Designing a nanobody against a DUF6894 family protein

A glutamate projects from a helix of the target, a DUF6894 family protein from Methylobacteriaceae, and sets a negative charge beside a patch of hydrophobic side chains. The binder modelled against this site was a nanobody (VHH).

Target sequence: MSRYFFDINDGNLLRDEVGRDLEGGEIMRAEALQVAASLMQAEAGDAKETAFVLTVRNETGGECLRIRLVCQVEDFPAHSA

Starting nanobody sequence: EVQLVESGGGLVQTGGSLRLSCTASGSISRFFAMGWYRQVPGTQYELVAGITSGVLPQYEDSVKGRFTISRDNAKNTLYLQMNSLKPEDTGMYYCAGRARKEAEKSWGQGTQVTVSS

Predicted complex (target, then binder):
């Protein structure tokens, strides 16, 4: 068990102040992917482009994993201007 | 500017429950992150519970399993359900939120929670 911090950047950093205790390796990776998927599901319906960076930090501040999420919606009925 | 107003604090005995509410003057759905912070006099503010995108809750270890944060966009309200309260939970509770793509938080004025033995 180690403590991991899941920072989310939506254009401004939302630093994880709490953290969560997880086994490292594949368990930490699976949790990070679940968080990323939930975030995109909640946010992607609101805009033409939704982008986030999820960064997992360990308890010494080292980056363990980075997930870049992008959802882009393109309208074809002439909303290009 | 968005104002946040807390309510639901009060005096309760150990083991009791309270439900805190935080109502936004504008649409609460504009907040990317919201949370409840508490302060015991003479201490720093401590994040008690947070919620990102209305769907990703996090809890400080001492309240896990006892407190539940939720956001109801239709009622324009953030809630904190506080169960199994302990004297250590006593403090001033503040609602705070950060709008999408902004760095600055909006803060409420606070509501007092007092848990007696």

All structures and binding outcomes described here were computed, and none was measured. Residues are numbered sequentially along each chain, not by an antibody scheme.

The glutamate, Glu43, initially met the binder's Phe32, Ser53 and Arg100, from the binding loops CDR1, CDR2 and CDR3 respectively. The target's hydrophobic patch included Ile8 on a strand, Leu14 on a loop and Leu39 on the helix. Each design was a single mutation of the template, meaning the best design so far, and was judged against it.

Design 1. Ala33 in CDR1, which rested against the target's Leu14, was changed to Phe. The result was a better predicted binder and became the template. Phe33 still met Leu14 and found no new partner, so the gain probably came from a broad ring covering that leucine more fully than a methyl group could.

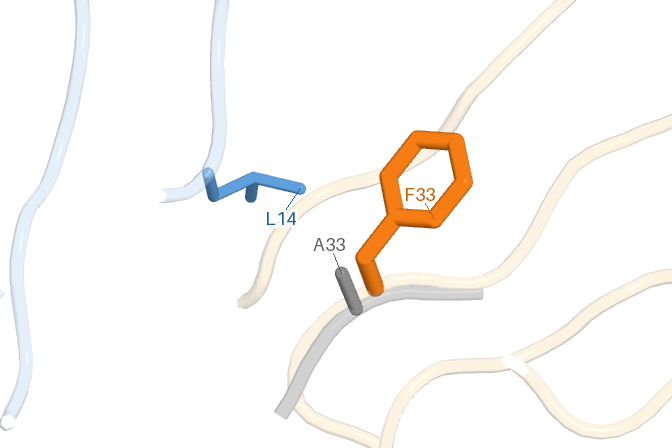
Ala33 to Phe beside target Leu14, with the old side chain in gray, the new one in orange and target residues in blue. These views use one predicted model apiece and draw its polar contacts as dashes; only those that persist from model to model count as bonds in the text.

Design 2. Leu56 in CDR2 was changed to Trp. The leucine had initially touched the target's Ser38 and Leu39, but had no consistent partner in the template. By the model, this design was more likely to bind, and Trp56 was carried forward. The indole reached the target's Phe6, Ile8, Arg20 and Val35, although binder Phe32 lost touch with Leu39. A large, flat side chain apparently suited the span between the strands and the helix.

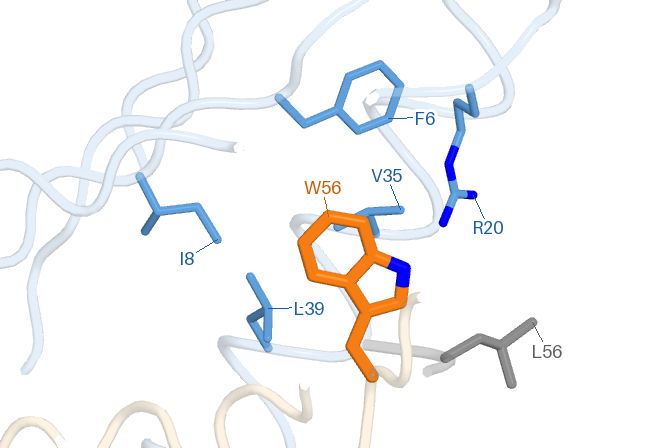
Leu56 to Trp, with target Phe6, Ile8, Arg20, Val35 and Leu39.

Design 3. Trp56, lying against the target's Phe6, Ile8, Arg20 and Val35, was changed to Phe. This was inferior by the score, and Trp stayed. Phe56 reached the same residues, so the identity of its partners did not explain the loss. The smaller ring may have buried less of their surface.

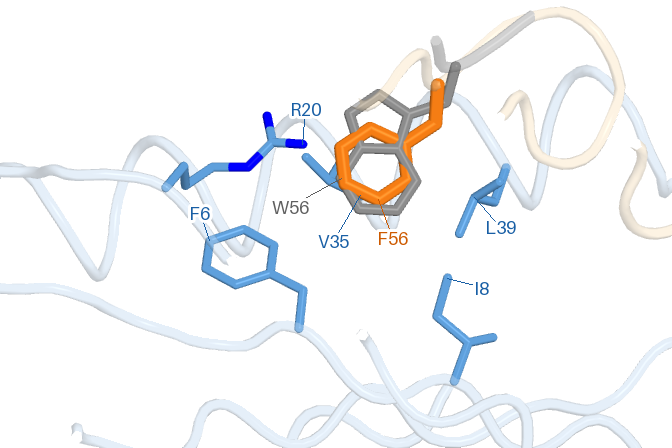
Trp56 to Phe among target Phe6, Ile8, Arg20, Val35 and Leu39.

Design 4. Ser53 in CDR2, which sat against the target's Glu43 and hydrogen-bonded to it, was changed to Gly. The mutation was predicted to be harmful and was dropped. Gly53 only grazed the target's Leu39, Ala42 and Glu43. Losing the hydroxyl, a good donor to a carboxylate, was the likely cost, perhaps along with a looser loop.

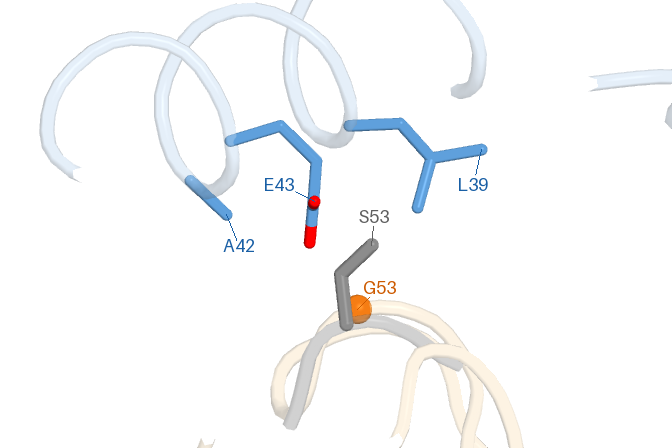
Ser53 to Gly, facing target Leu39, Ala42 and Glu43.

Design 5. Val55 in CDR2, in contact with Ala42 on the target helix, was changed to Ser. This gave a poorer predicted binder, and the template stood. Ser55 had no lasting contact, and packing was lost between binder Thr52, Ser53 and Trp56 and target Leu39, Glu43 and Ile8 respectively, though binder Phe32 regained Leu39. The valine's modest hydrophobic contact may have helped to seat the whole loop.

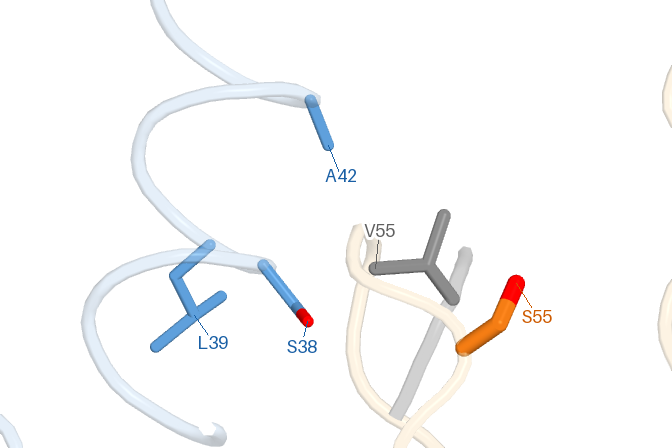
Val55 to Ser, near target Ser38, Leu39 and Ala42.

Design 6. Phe32 in CDR1, nestled among the target's Ile8, Asp10, Leu14 and Glu43, was changed to Asn. The model made this design much less likely to bind, and it was set aside. Asn32 hydrogen-bonded to Asp10 but kept none of the ring's packing. Binder Ser53 and Val55 also parted from target Glu43 and Ala42. A polar bond seemed a poor exchange for covering a hydrophobic patch.

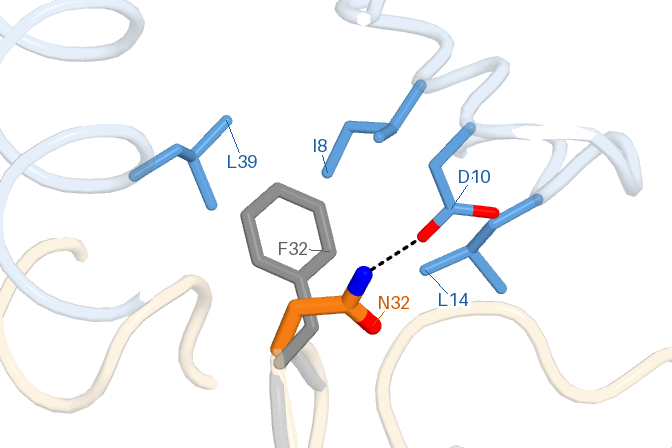
Phe32 to Asn, with the old binder laid onto the new pose, beside target Ile8, Asp10, Leu14 and Leu39.

Design 7. Phe32 was next changed to Leu, replacing the ring that met the target's Ile8, Asp10, Leu14 and Glu43. By the score the design was inferior, so Phe remained. Leu32 held Ile8 and Leu14 but not the acidic residues. Binder Ser53 and Val55 again lost their helix contacts, while Trp56 gained a hydrogen bond to target Glu31. Retaining hydrophobic contact probably explained why Leu cost less than Asn.

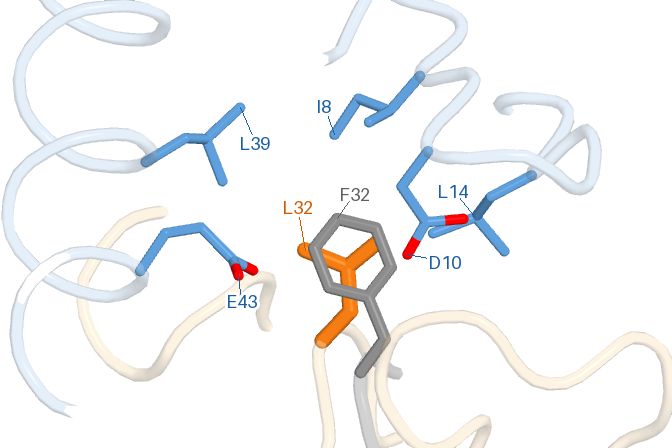
Phe32 to Leu, with target Ile8, Asp10, Leu14, Leu39 and Glu43.

Design 8. Ser53, the hydrogen-bond partner of the target's Glu43, was changed to Trp. This was predicted to be very harmful and was not kept. The model could not place the binder with confidence, so no new contacts could be read. An indole was plausibly too bulky for a position so close to the helix.

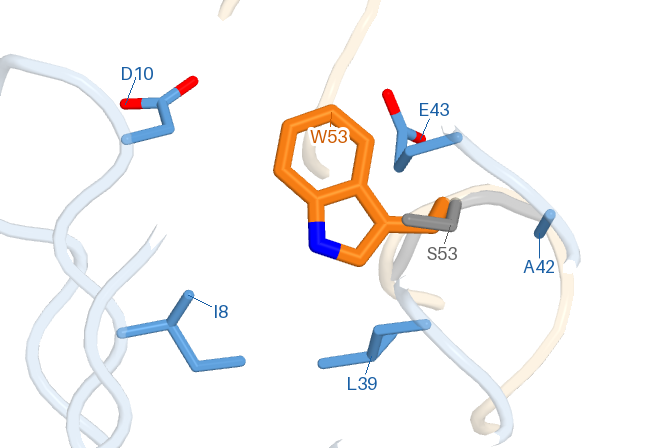
Ser53 to Trp, with the variant laid onto the template's pose, near target Ile8, Asp10, Leu39, Ala42 and Glu43.

Design 9. Phe32, whose ring lay over the target's Ile8, Asp10, Leu14 and Glu43, was changed to Ser. A far poorer predicted binder resulted, leaving the template as it was. No reliable arrangement of the complex emerged. Taken with Asn and Leu, the result suggested that this position needed hydrophobic bulk, supplied best by the aromatic ring.

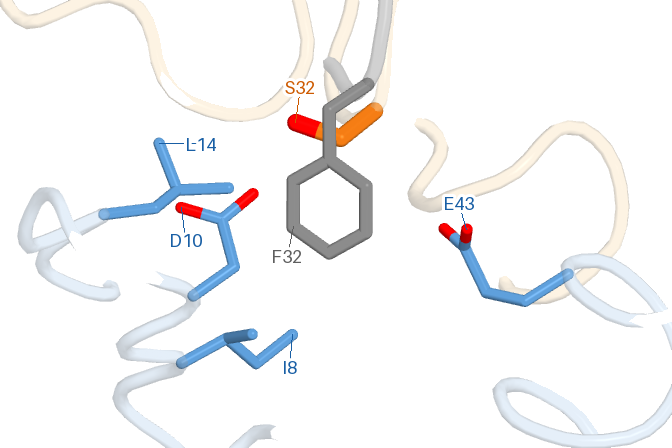
Phe32 to Ser, shown with target Ile8, Asp10, Leu14 and Glu43.

Design 10. Ser53, touching and hydrogen-bonding to the target's Glu43, was changed to Thr. The design was markedly inferior by the score and was discarded. Thr53 pressed against target Leu39 and Glu43, but made no hydrogen bond despite having a hydroxyl. Its extra methyl may have turned that hydroxyl away, an example of how a conservative mutation can matter in a tight space.

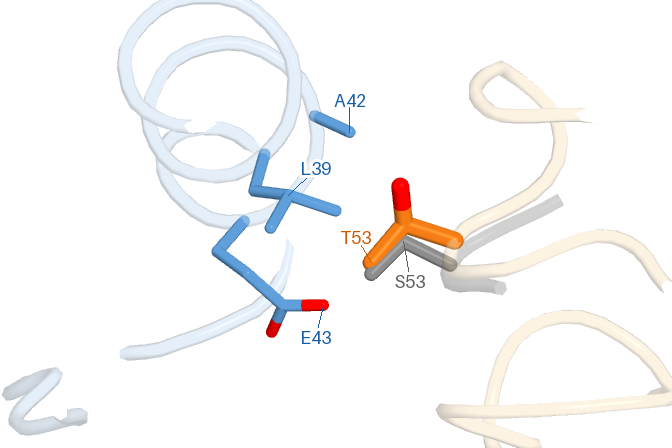
Ser53 to Thr, next to target Leu39, Ala42 and Glu43.

Design 11. Ser53 was changed to Arg, putting a positive charge where the hydroxyl had bonded to the target's Glu43. By the model, binding became much less likely, and Ser was retained. Arg53 formed salt bridges with target Glu43 and Asp46, hydrogen-bonded to the backbone of Ala42, and lay along Leu39, Ala42 and Glu43. Meanwhile binder Arg98 lost its bond to the backbone of target Asn12. These mostly attractive contacts did not explain so large a loss, though fitting in a long side chain may have strained the interface.

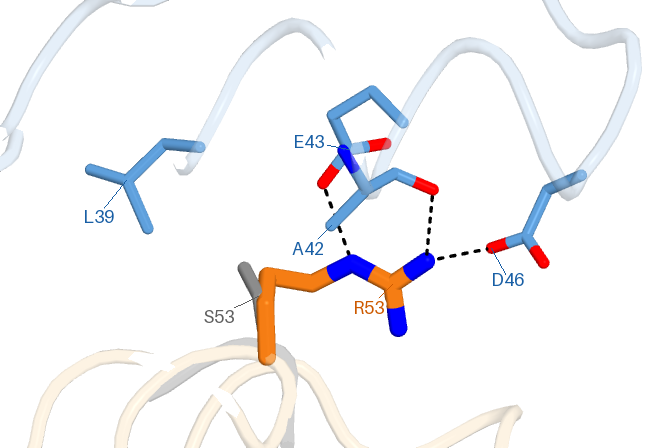
Ser53 to Arg, alongside target Leu39, Ala42, Glu43 and Asp46.

Design 12. Tyr59 in CDR2, which only brushed the target's Val18, was changed to Asp. The mutation was predicted to be strongly harmful and was left out. The complex had no dependable pose, and the tyrosine's slight contact did not account for that. The ring may have supported the nanobody's own structure, or the new charge may have been unwelcome near an acidic target.

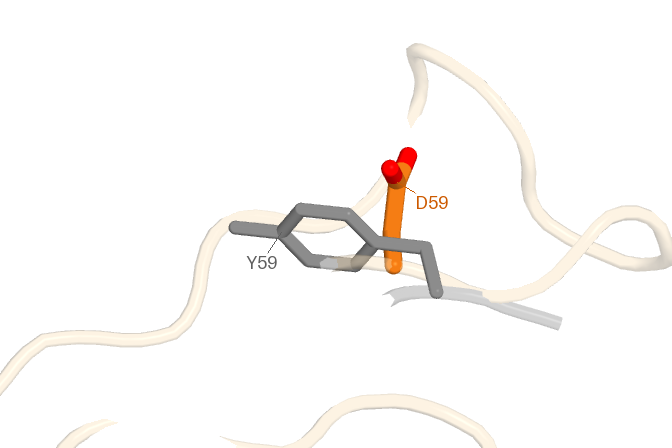
Tyr59 to Asp, with the variant laid onto the template's pose and no target residue close enough to draw.

Design 13. Trp56, spanning the target's Phe6, Ile8, Arg20 and Val35, was changed to Ile. It was a poorer predicted binder and did not replace the template. Ile56 touched only the helix, at Val35, Ser38 and Leu39. Binder Phe32 and Gln58 picked up packing on target Leu39 and Val18, while binder Thr52 and Ser53 lost theirs on Leu39 and Glu43. Like Leu, Ile appeared too short to reach the strands.

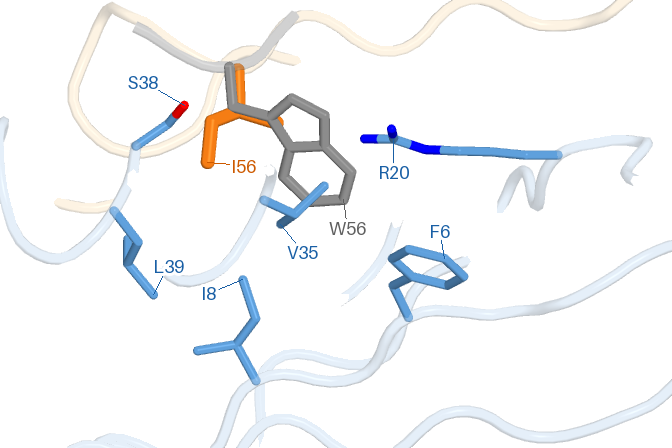
Trp56 to Ile, with target Phe6, Ile8, Arg20, Val35, Ser38 and Leu39.

Design 14. Arg98 in CDR3 was changed to Ser. In the template it made a salt bridge with the target's Asp10 and a hydrogen bond to the backbone of Asn12. The design proved far inferior by the score, so Arg stayed. Ser98 made only glancing contact with target Leu14. A short, neutral side chain presumably lacked both the reach and the charge to hold this target loop.

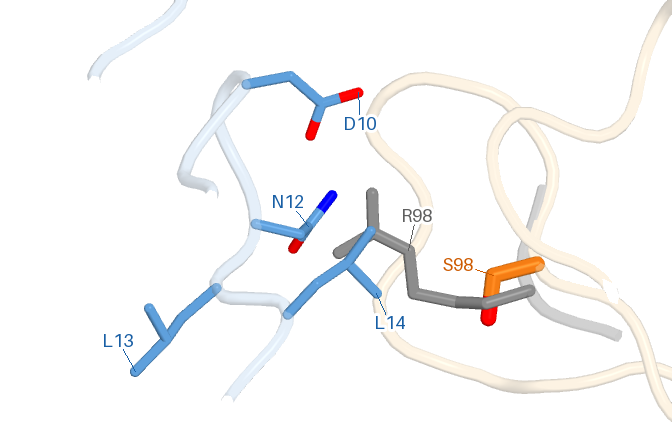
Arg98 to Ser, opposite target Asp10, Asn12, Leu13 and Leu14.

Design 15. Thr52 in CDR2, which leaned on the target's Leu39, was changed to Val. The mutation was predicted to be helpful and entered the template. Val52 touched target Leu14 as well as Leu39, although binder Gln58 lost its hydrogen bond to target Asp16. Valine has nearly the shape of threonine, with a methyl in place of the hydroxyl, which probably suited a space between leucines.

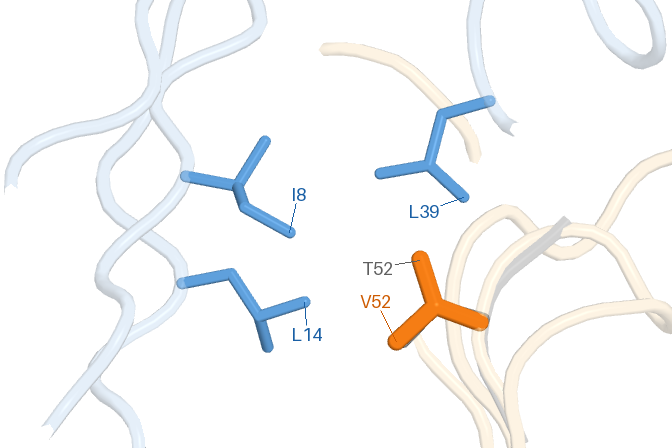
Thr52 to Val, among target Ile8, Leu14 and Leu39.

Design 16. Arg100 in CDR3, which lay against the target's Glu43 and formed a salt bridge with it, was changed to Gly. This design was much less likely to bind, by the model, and was dropped. Gly100 scarcely reached target Asp10, and binder Lys101 lost its backbone bond to that residue. Binder Val52 shifted from target Leu14 to Ile8, binder Ser29 gained a backbone bond to target Lys48, and binder Lys64 came near the like charge of target Arg3. Without the salt bridge, the binder seemed to settle differently.

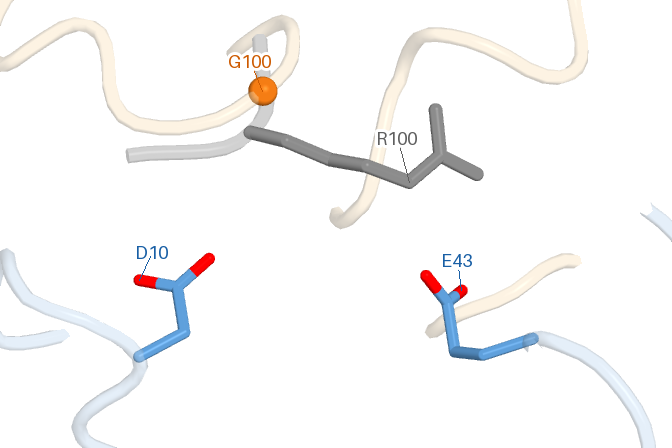
Arg100 to Gly, with target Asp10 and Glu43.

Design 17. Val52, set between the target's Leu14 and Leu39, was changed to Leu. The outcome was a poorer predicted binder, and Val was kept. Leu52 held only Leu39, and binder Trp56 lost target Ile8, though binder Gln58 regained its bond to target Asp16 and touched Val18. The longer side chain probably fitted less neatly than a compact, branched one.

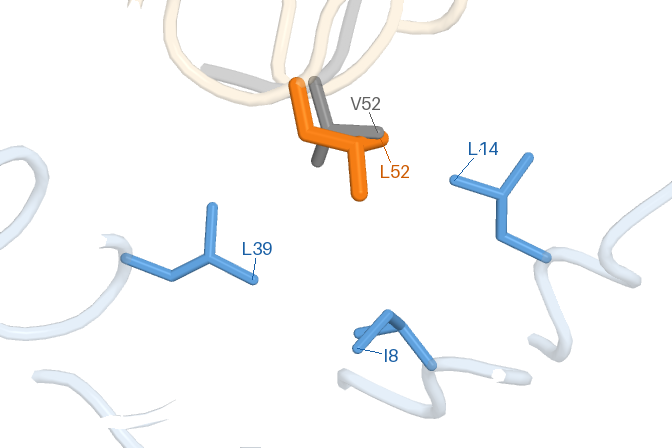
Val52 to Leu, beside target Ile8, Leu14 and Leu39.

Design 18. Arg100, the salt-bridge partner of the target's Glu43, was changed to Met. This was predicted to be very harmful, and the template was unchanged. Met100 lay against target Asp10, Glu43 and Phe52, while binder Ser53 lost Glu43 and binder Val52 lost target Leu14. New contacts from binder Phe32, Trp56 and Pro57 to target Leu39, Glu31 and Arg20 respectively did not compensate. Since a long neutral side chain fared badly, as glycine had, the charge was probably what mattered.

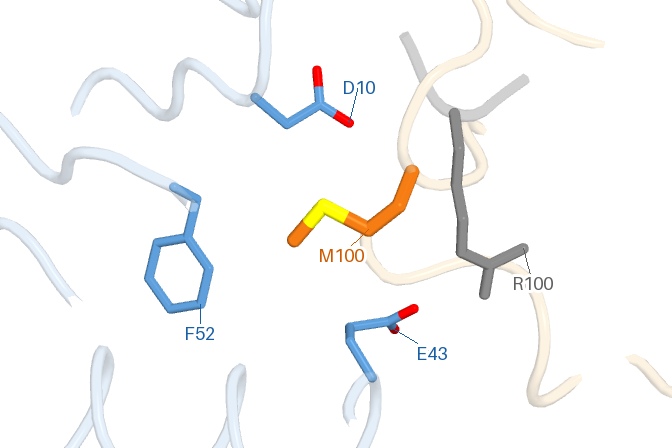
Arg100 to Met, near target Asp10, Glu43 and Phe52.

Design 19. Ser53, with its hydroxyl bonded to the target's Glu43, was changed to Leu. The design was far inferior by the score and was not adopted. Leu53 left Glu43 for the target's Ile8, Val35 and Leu39, and binder Phe32, Val52 and Lys101 lost packing on target Glu43, Leu14 and Asp10 respectively. The leucine apparently found hydrophobic partners at the price of displacing its neighbours.

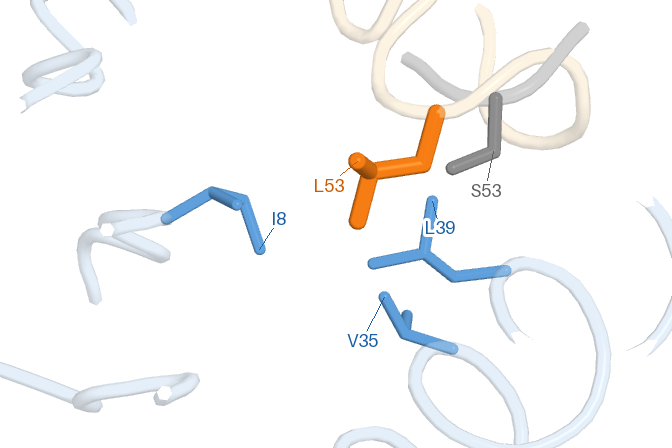
Ser53 to Leu, with the old binder laid onto the new pose, beside target Ile8, Val35 and Leu39.

The best design overall was design 15, which combined Ala33 to Phe, Leu56 to Trp and Thr52 to Val. It was a far better predicted binder than the starting nanobody, and its interface was modelled with confidence.

Final nanobody sequence: EVQLVESGGGLVQTGGSLRLSCTASGSISRFFFMGWYRQVPGTQYELVAGIVSGVWPQYEDSVKGRFTISRDNAKNTLYLQMNSLKPEDTGMYYCAGRARKEAEKSWGQGTQVTVSS

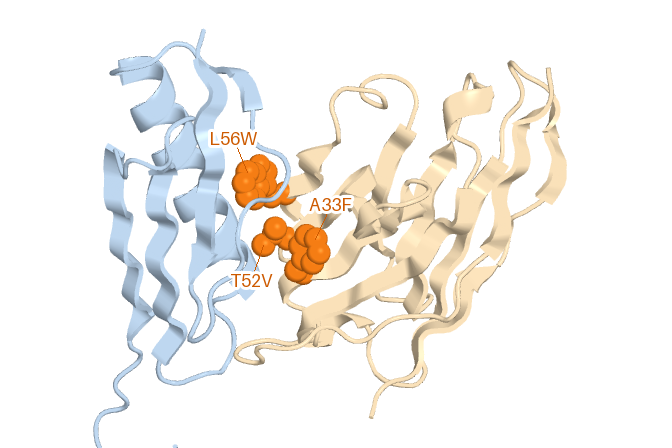
The whole final complex, with the target in pale blue, the binder in pale orange and the side chains that differ from the start as orange spheres.

For this target, the predictions favored a closely fitted hydrophobic centre. On the binder, that meant Phe32 over the target's Ile8 and Leu14, an aromatic ring at 33 against Leu14, and a compact Val52 between Leu14 and Leu39. It also meant a nonpolar Val55 against target Ala42, and a broad Trp56 reaching from the target's helix to its strands.

Around that centre, the predictions favored specific partners for the target's acidic residues: binder Arg98 for Asp10, and binder Arg100 and the small Ser53 for Glu43. They weighed against smaller side chains at binder positions 32 and 56, polar ones at 32, 52 and 55, a longer one at 52, neutral ones at 98 and 100, and Asp in place of Tyr59. Every replacement tried for Ser53 was predicted to be harmful, the larger ones most of all, even when they added contacts.